The target was an IS110 family transposase from Actinomycetes.

Target sequence: PGGEIYLSFPGLGNRLAARIAGEIGDHIEQFNSPNALQCYAGTAPVTRRSGRSELVVARRLAHNRYLGAAVHQWAFCSLRRSRWARAFYDTKIANGKSHHSALRALANRWLEILWHCLTHTVRYDETVHIRNLHTQPAA

Starting minibinder sequence: DFDLDDLFDMDAFYEYLDSNDSSSEFFDDEDAMYAYMSRFMSILERYFENFLERLRENGGISEEELERYREQMREFVEEFLLMAELYLEEQQ

Folding the sequences together gives this model.
């Protein structure tokens, strides 16, 4: 039901979108906030508390690794498909971030936008996204 | 538990990635893009292997479970690189 939303994003082809959708699942509402999805993917910088159970951690890390790697690939693939994404990446590089860290940050932002699109059942629109950036204080 | 969090933490993984890949960040052609994703997956697989070995040493998984996770990661790497190839072909 959300496949067309995934495919509306720059850098997401059919197979990558399917993998990301499979790791997120059909019920975006299980993630109460964009930060919850970002933490599940491992793209958000650490502020979360450690201490999850060993058994659950092993299974969670395998799933997180897959989603994390997939969205890292998405961020990389988006650099040639989104002027906003390339500018975001270039700013991180100019500020001294490594290539990998810049892509992680970009992936983190894509997940935030994705969560919003899935939650509100809307396709990604780069013009709308850019407009929203200019009206949001910390985006 | 410090071992599980320290062995596999996405922040720690990205620090590991930076330590093990100091190559140029300019990927202006498709071969360089694929090469980067291949390196990324190779380093992730190595980090995951180190993580699994620490779990085994600490009694968190059996040798049989370790082998299953290795196979699962191998299959994921193959699929991931295929996805990268197919995406690059779609751009042409």
């Amino acid at each position: 039901p959300g496949g067309e939303i995934y495919l509306s994003f720059p850098g997401l082809g059919n197979r990558l979108a399917a993998r990301i959708a499979g790791e997120i699942g059909d019920h975006i509402e299980q993630f109460n906030s964009p930060n919850a999805l970002q933490c599940y993917a491992g793209t958000a910088p650490v502020t979360r508390r450690s201490g999850r159970s060993e058994l659950v951690v092993a299974r969670r890390l395998a799933h997180n690794r897959y989603l994390g790697a997939a969205v890292h690939q998405w961020a990389f693939c988006s650099l040639r498909r989104s002027r906003w994404a390339r500018a975001f990446y270039d700013t991180k590089i100019a500020n001294g971030k490594s290539h990998h860290s810049a892509l992680r940050a970009l992936a983190n932002r894509w997940l935030e936008i994705l969560w919003h699109c899935l939650t509100h059942t809307v396709r990604y629109d780069e013009t709308v996204h850019i407009r929203n950036l200019h009206t949001q204080p910390a985006a | 538990d410090f071992d599980l969090d320290d062995l596999f933490d996405m922040d720690a993984f990205y620090e590991y990635l930076d330590s093990n890949d100091s190559s140029s960040e300019f990927f202006d052609d498709e071969d360089a893009m694929y090469a980067y994703m291949s390196r990324f997956m190779s380093i992730l697989e190595r980090y995951f292997e180190n993580f699994l070995e620490r779990l085994r040493e600490n009694g968190g998984i059996s040798e049989e479970e370790l082998e299953r996770y290795r196979e699962q990661m191998r299959e994921f790497v193959e699929e991931f690189l295929l996805m990268a190839e197919l995406y690059l072909e779609e751009q042409q």

All the structures and effects described here came from computational prediction, and real binding may differ.

In the first trial, incorporating asparagine in place of the binder's Leu44 was predicted to reduce affinity sharply. This leucine, on helix 2, had only grazed the target's Ala69, yet the model could no longer place the binder reliably. Asparagine suits helices poorly, so the cost may have lain in the fold.

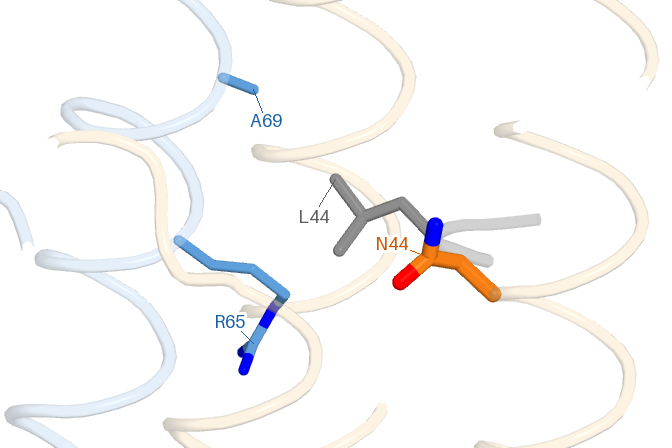
Asparagine in place of Leu44 near target Arg65 and Ala69, with the old side chain gray, the new one orange and target residues blue. Throughout, dashed lines are the polar contacts of just the one model drawn; the text counts only contacts that most of the models share.

With phenylalanine in place of Tyr14, glutamate in place of Asp28, tyrosine in place of Phe51 and leucine in place of Ala84, the binder was expected to bind far less tightly. Tyr14, on helix 1, had hydrogen-bonded to the target's His72, and phenylalanine lacks the necessary hydroxyl. With four mutations and no dependable pose, that was only one possible cause.

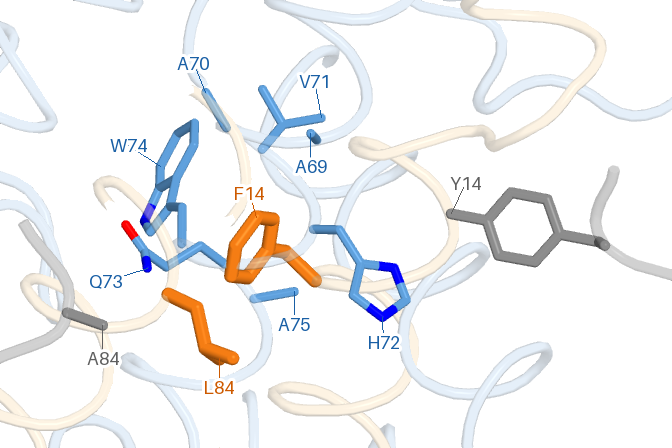
Phenylalanine at 14 and leucine at 84, with target His72 and Gln73.

Our model estimated that isoleucine in place of Tyr14, tryptophan in place of Tyr36, valine in place of Phe40 and glutamine in place of Met41 greatly diminished binding. The three original rings had all met the target's His72, and Tyr36 had also hydrogen-bonded to its His100. Disturbing this cluster may explain why no convincing complex emerged.

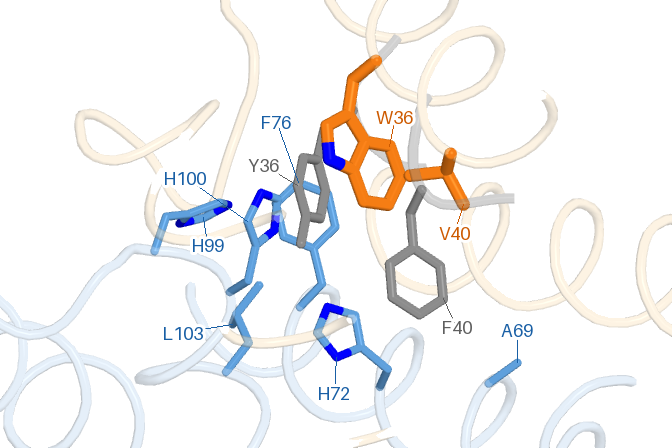
Tryptophan at 36 and valine at 40, with target His72, Phe76 and His100.

Given isoleucine in place of Glu25, glutamine in place of Phe76, glycine in place of Glu79 and tyrosine in place of Phe80, predicted binding dropped. On the binder's helix 3, both phenylalanines had rested against the target's Ala69, while Glu79 had formed a salt bridge with its Arg19. Losing nonpolar surface and a charge pair could both have hurt, though the new pose was uncertain.

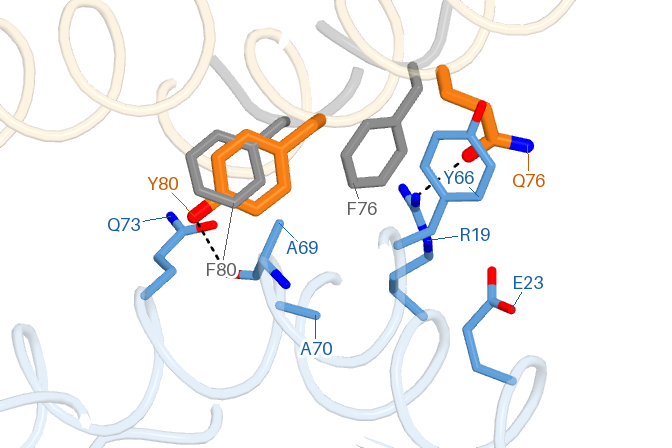
Tyrosine at 80 and glutamine at 76, with target Arg19, Tyr66 and Ala69.

Incorporating histidine in place of Phe27, alanine in place of Phe40, tyrosine in place of Phe76 and valine in place of Phe80 was predicted to reduce affinity severely. All four binder rings had touched the target, with Phe27 reaching from a loop to the target's Phe76 and His99. Each replacement was smaller or more polar, and no reliable pose remained.

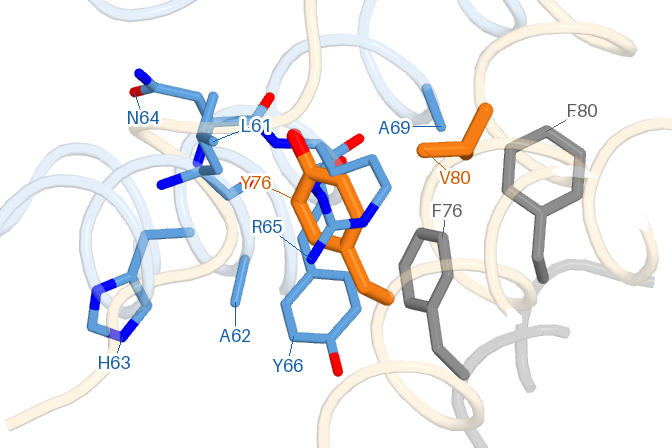
Tyrosine at 76 and valine at 80, with target Tyr66 and Ala69.

With only valine in place of Phe40, the binder was expected to bind less tightly. The ring had lain against the target's Ala69 and His72. The variant's placement was doubtful, but short, branched valine probably could not fill that space.

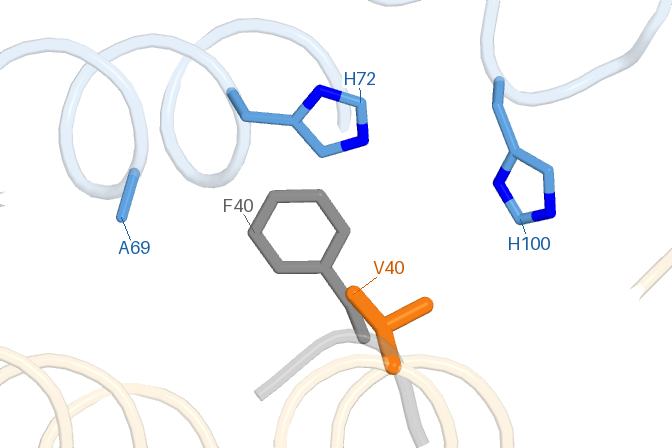
Valine at 40, with target Ala69 and His72.

Our model estimated that isoleucine in place of Leu17, glutamate in place of Asp18, lysine in place of Phe40 and alanine in place of Gly60 greatly diminished binding. Leu17 had leaned on the target's His100, and Asp18 had hydrogen-bonded to its Ser98. Those two changes were conservative, but lysine put a charge where a ring had packed. No trustworthy pose was available to test that suspicion.

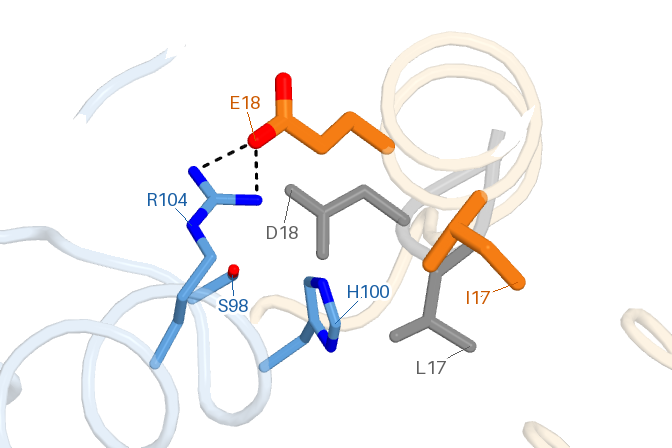
Glutamate at 18 and isoleucine at 17, with target Ser98 and His100.

Given histidine in place of Leu44, predicted binding rose substantially. Where leucine had brushed the target's Ala69, histidine lay against its Arg65. Elsewhere, the binder's Phe2 gained a backbone hydrogen bond to target Arg48, and its Tyr69 engaged target Ala58 and Arg59, while its Asp28 lost a backbone hydrogen bond to target Arg80. Since asparagine had done poorly here, the flat ring probably mattered more than polarity. This design became the baseline.

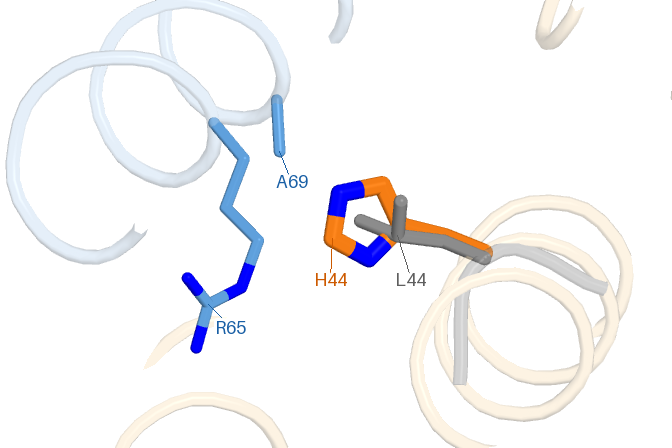
Histidine at 44, with target Arg65 and Ala69.

Incorporating methionine in place of Leu4, serine in place of Asp6, valine in place of Phe8 and serine in place of Leu55 was predicted to reduce affinity sharply. Leu4 had touched the target's Val57, Phe8 its Leu61 and Arg65, and Leu55 its Glu54. Shrinking two of these side chains may have loosened the packing, and the model found no clear pose.

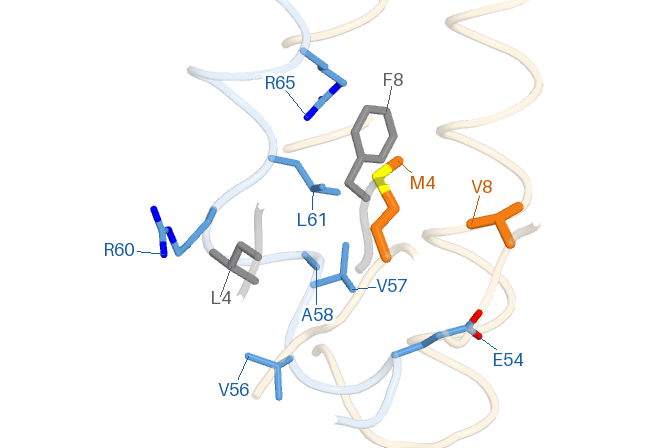
Methionine at 4 and valine at 8, with target Val57, Leu61 and Arg65.

With proline in place of Phe26, glutamine in place of Glu65, serine in place of Glu90 and leucine in place of Gln91, the binder was expected to bind more tightly. Near the end of helix 3, Ser90 hydrogen-bonded to the target's Arg81, where glutamate had made no lasting contact. Leu91 only skimmed that arginine, Pro26 made no stable contact, and Gln65 gave up a salt bridge with target Arg59. The pose shifted, and binder residues 2, 4 and 69 lost contacts. No single mutation could be credited, and all four joined His44 in the baseline.

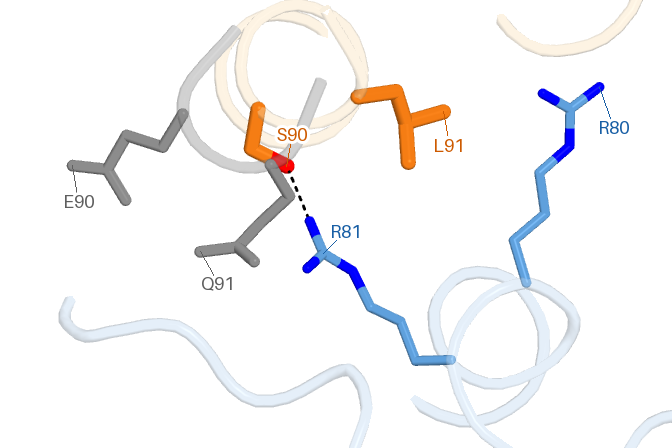
Leucine at 91 and serine at 90, with target Arg80 and Arg81.

Our model estimated that methionine in place of Asp11 greatly diminished binding. This helix 1 aspartate had touched the target's Pro45 and formed a salt bridge with its Arg104. Neutral methionine cannot pair with that charge, which plausibly explains why the pose became unreliable.

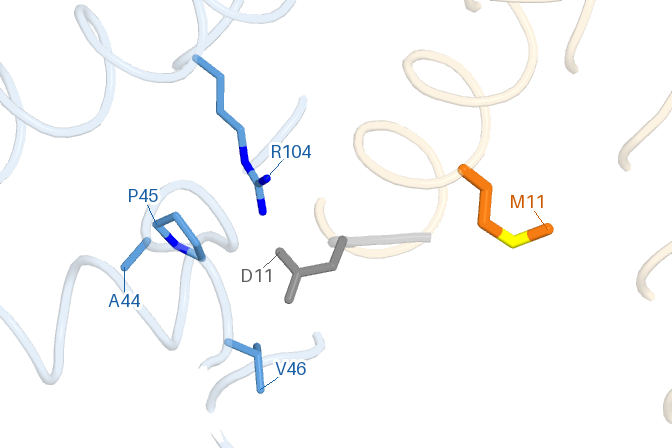
Methionine at 11, with target Pro45 and Arg104.

Given arginine in place of Tyr14, phenylalanine in place of Asp18, methionine in place of Phe76 and aspartate in place of Phe80, predicted binding dropped steeply. Tyr14 had packed against the target's Arg104, which another arginine might repel, and Phe18 could not keep aspartate's hydrogen bond to target Ser98. Helix 3 also lost two interface rings. With no credible pose, these effects could not be separated.

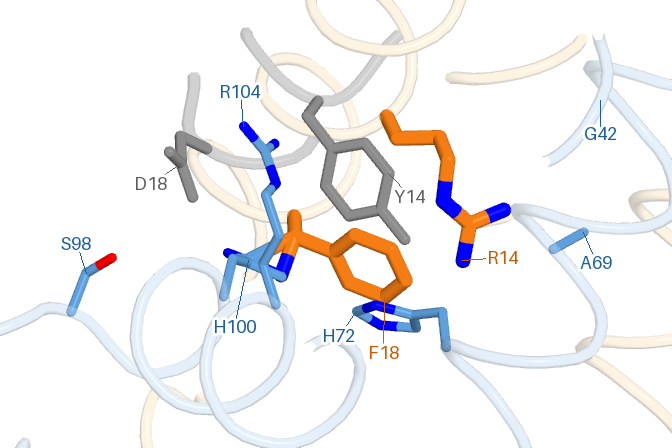
Arginine at 14 and phenylalanine at 18, with target His72, Ser98 and Arg104.

Incorporating leucine in place of Phe27, phenylalanine in place of Tyr36, methionine in place of Phe48 and glutamate in place of Leu82 was predicted to reduce affinity severely. Tyr36 had hydrogen-bonded to the target's His72 and His100, which phenylalanine cannot do. Phe27, Phe48 and Leu82 had packed on target Phe76, Arg65 and Arg15, respectively. Any of these changes might have left the pose unresolved.

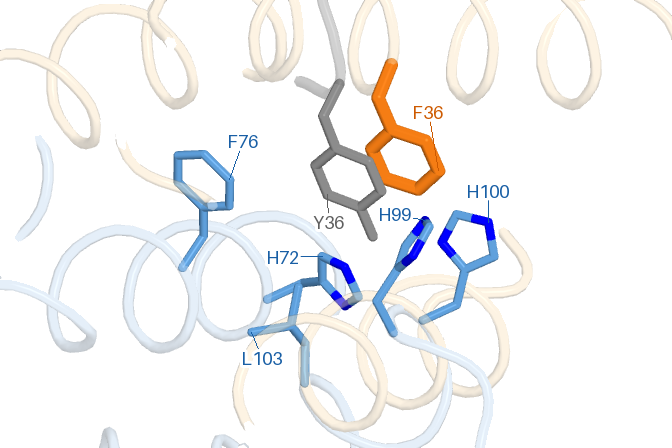
Phenylalanine at 36, with target His72, His99 and His100.

With asparagine in place of Met37, the binder was expected to bind far less tightly. Methionine had stretched from helix 2 to the target's Gln73 and Phe76. Asparagine reached only Gln73, and the binder adopted a different pose, suggesting that this spot needed a long, nonpolar side chain.

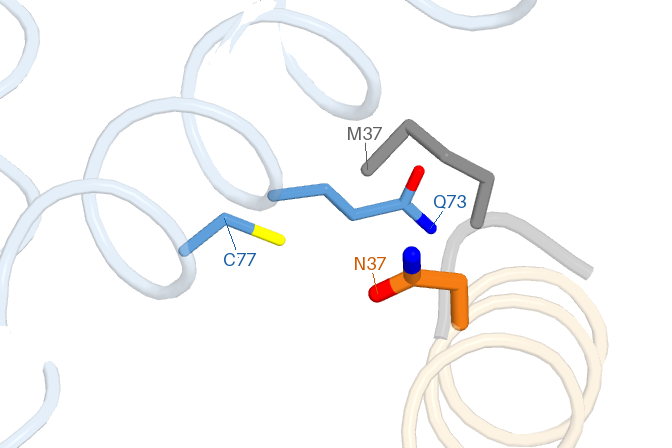
Asparagine at 37, with target Gln73 and Cys77.

Our model estimated that histidine in place of Met10 left binding essentially unchanged. Histidine kept methionine's contact with the target's Gly42 and added a hydrogen bond to its Asn64. That bond may merely have replaced bonds to water, and the baseline kept its methionine.

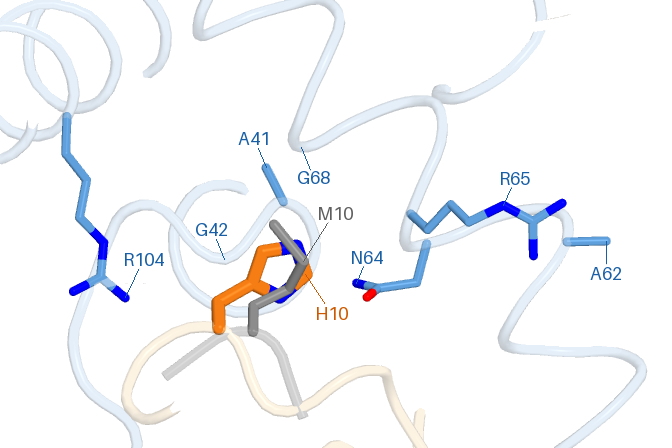
Histidine at 10, with target Gly42 and Asn64.

Given isoleucine in place of Met10, phenylalanine in place of Tyr69, leucine in place of Phe80 and phenylalanine in place of Met83, predicted binding dropped steeply. Ile10 still met the target's Gly42, and Phe69 made no lasting contact. Leu80 lost the target's Gln73, while Phe83 left its Arg15 and reached its Arg19 and Gln73. As the pose shifted, the binder's Phe40 came off target Ala69 and its Phe76 off target Arg19. Two new backbone hydrogen bonds apparently did not compensate.

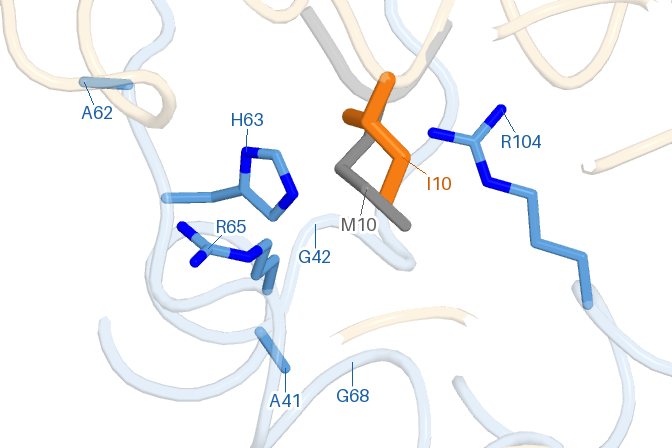
Isoleucine at 10, with target Gly42 and His63.

Incorporating glycine in place of Asp11, leucine in place of Phe27, isoleucine in place of Met41 and tyrosine in place of Leu82 was predicted to reduce affinity sharply. Glycine removed the charge paired with the target's Arg104, and leucine replaced a ring nestled among its Phe76, Leu79, Tyr89 and His99. Both were plausible causes, although the variant could not be placed with confidence.

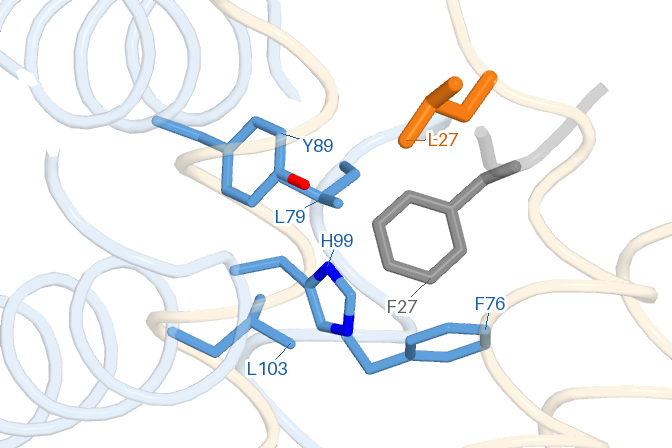
Leucine at 27, with target Phe76, Leu79, Tyr89 and His99.

With tryptophan in place of Asp5, the binder was expected to bind far less tightly. This loop aspartate had no consistent contact with the target, and the variant had no dependable pose, so the contacts did not explain the loss.

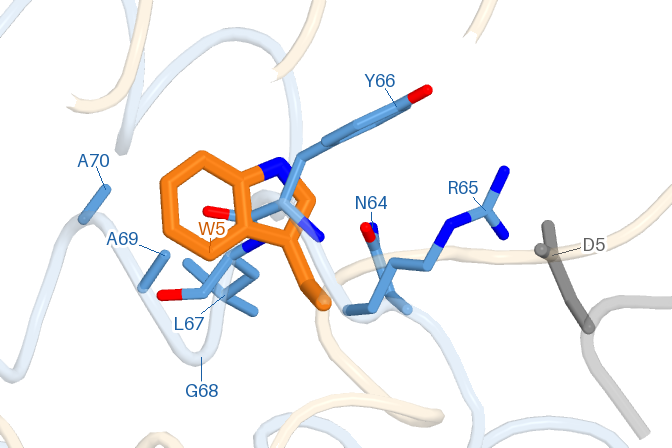
Tryptophan at 5, with target Asn64, Arg65 and Tyr66.

Our model estimated that glutamate in place of Leu17 greatly diminished binding. Glutamate kept the contact with the target's His100 and formed a salt bridge with its Arg104, as did the binder's Asp18. But the pose shifted, the binder's Asp11 lost its own bridge to Arg104, and its Tyr14 left target His72. The added charge seemed to compete with an existing partnership.

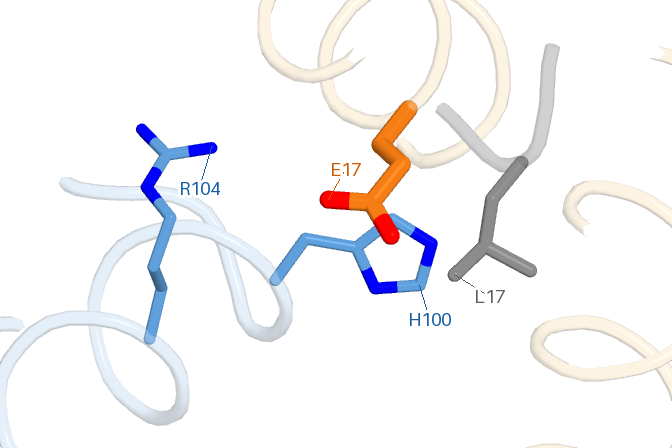
Glutamate at 17, with target His100 and Arg104.

The best design overall came from the tenth trial and carried Pro26, His44, Gln65, Ser90 and Leu91. It was predicted to bind far more tightly than the starting design, with a confidently modelled interface.

Final sequence: DFDLDDLFDMDAFYEYLDSNDSSSEPFDDEDAMYAYMSRFMSIHERYFENFLERLRENGGISEEQLERYREQMREFVEEFLLMAELYLESLQ

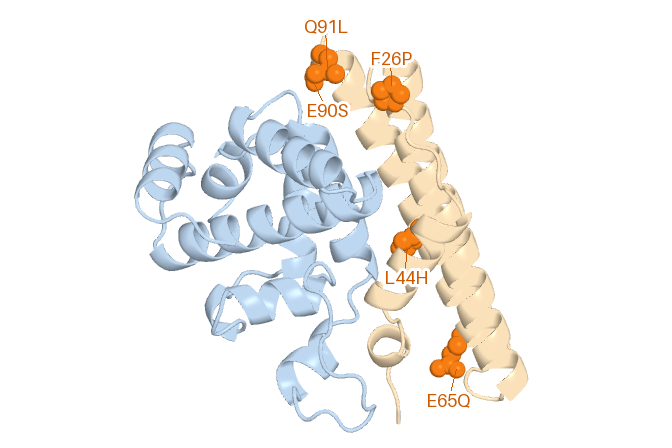
The final complex, with the target pale blue, the binder pale orange and side chains differing from the start as orange spheres.

For this target, the predictions favored a broad nonpolar and aromatic face secured by a few polar contacts. Binder Phe40, Phe76 and Phe80 covered target Ala69, while binder Phe27, Met33, Tyr36 and Met37 surrounded target Phe76. Binder Tyr14 and Tyr36 both hydrogen-bonded to target His72. Acidic side chains at binder positions 11 and 79 paired with target Arg104 and Arg19, and Ser90 reached target Arg81. Histidine was preferred at binder position 44, although its contact with target Arg65 was not evident in the final complex.

Single mutations gave the firmest guidance. The predictions favored keeping the charge at binder position 11, a large ring at 40 and nonpolar side chains at 17 and 37. They argued against asparagine at 44, tryptophan at 5, and an extra acid at 17 competing for the target's Arg104.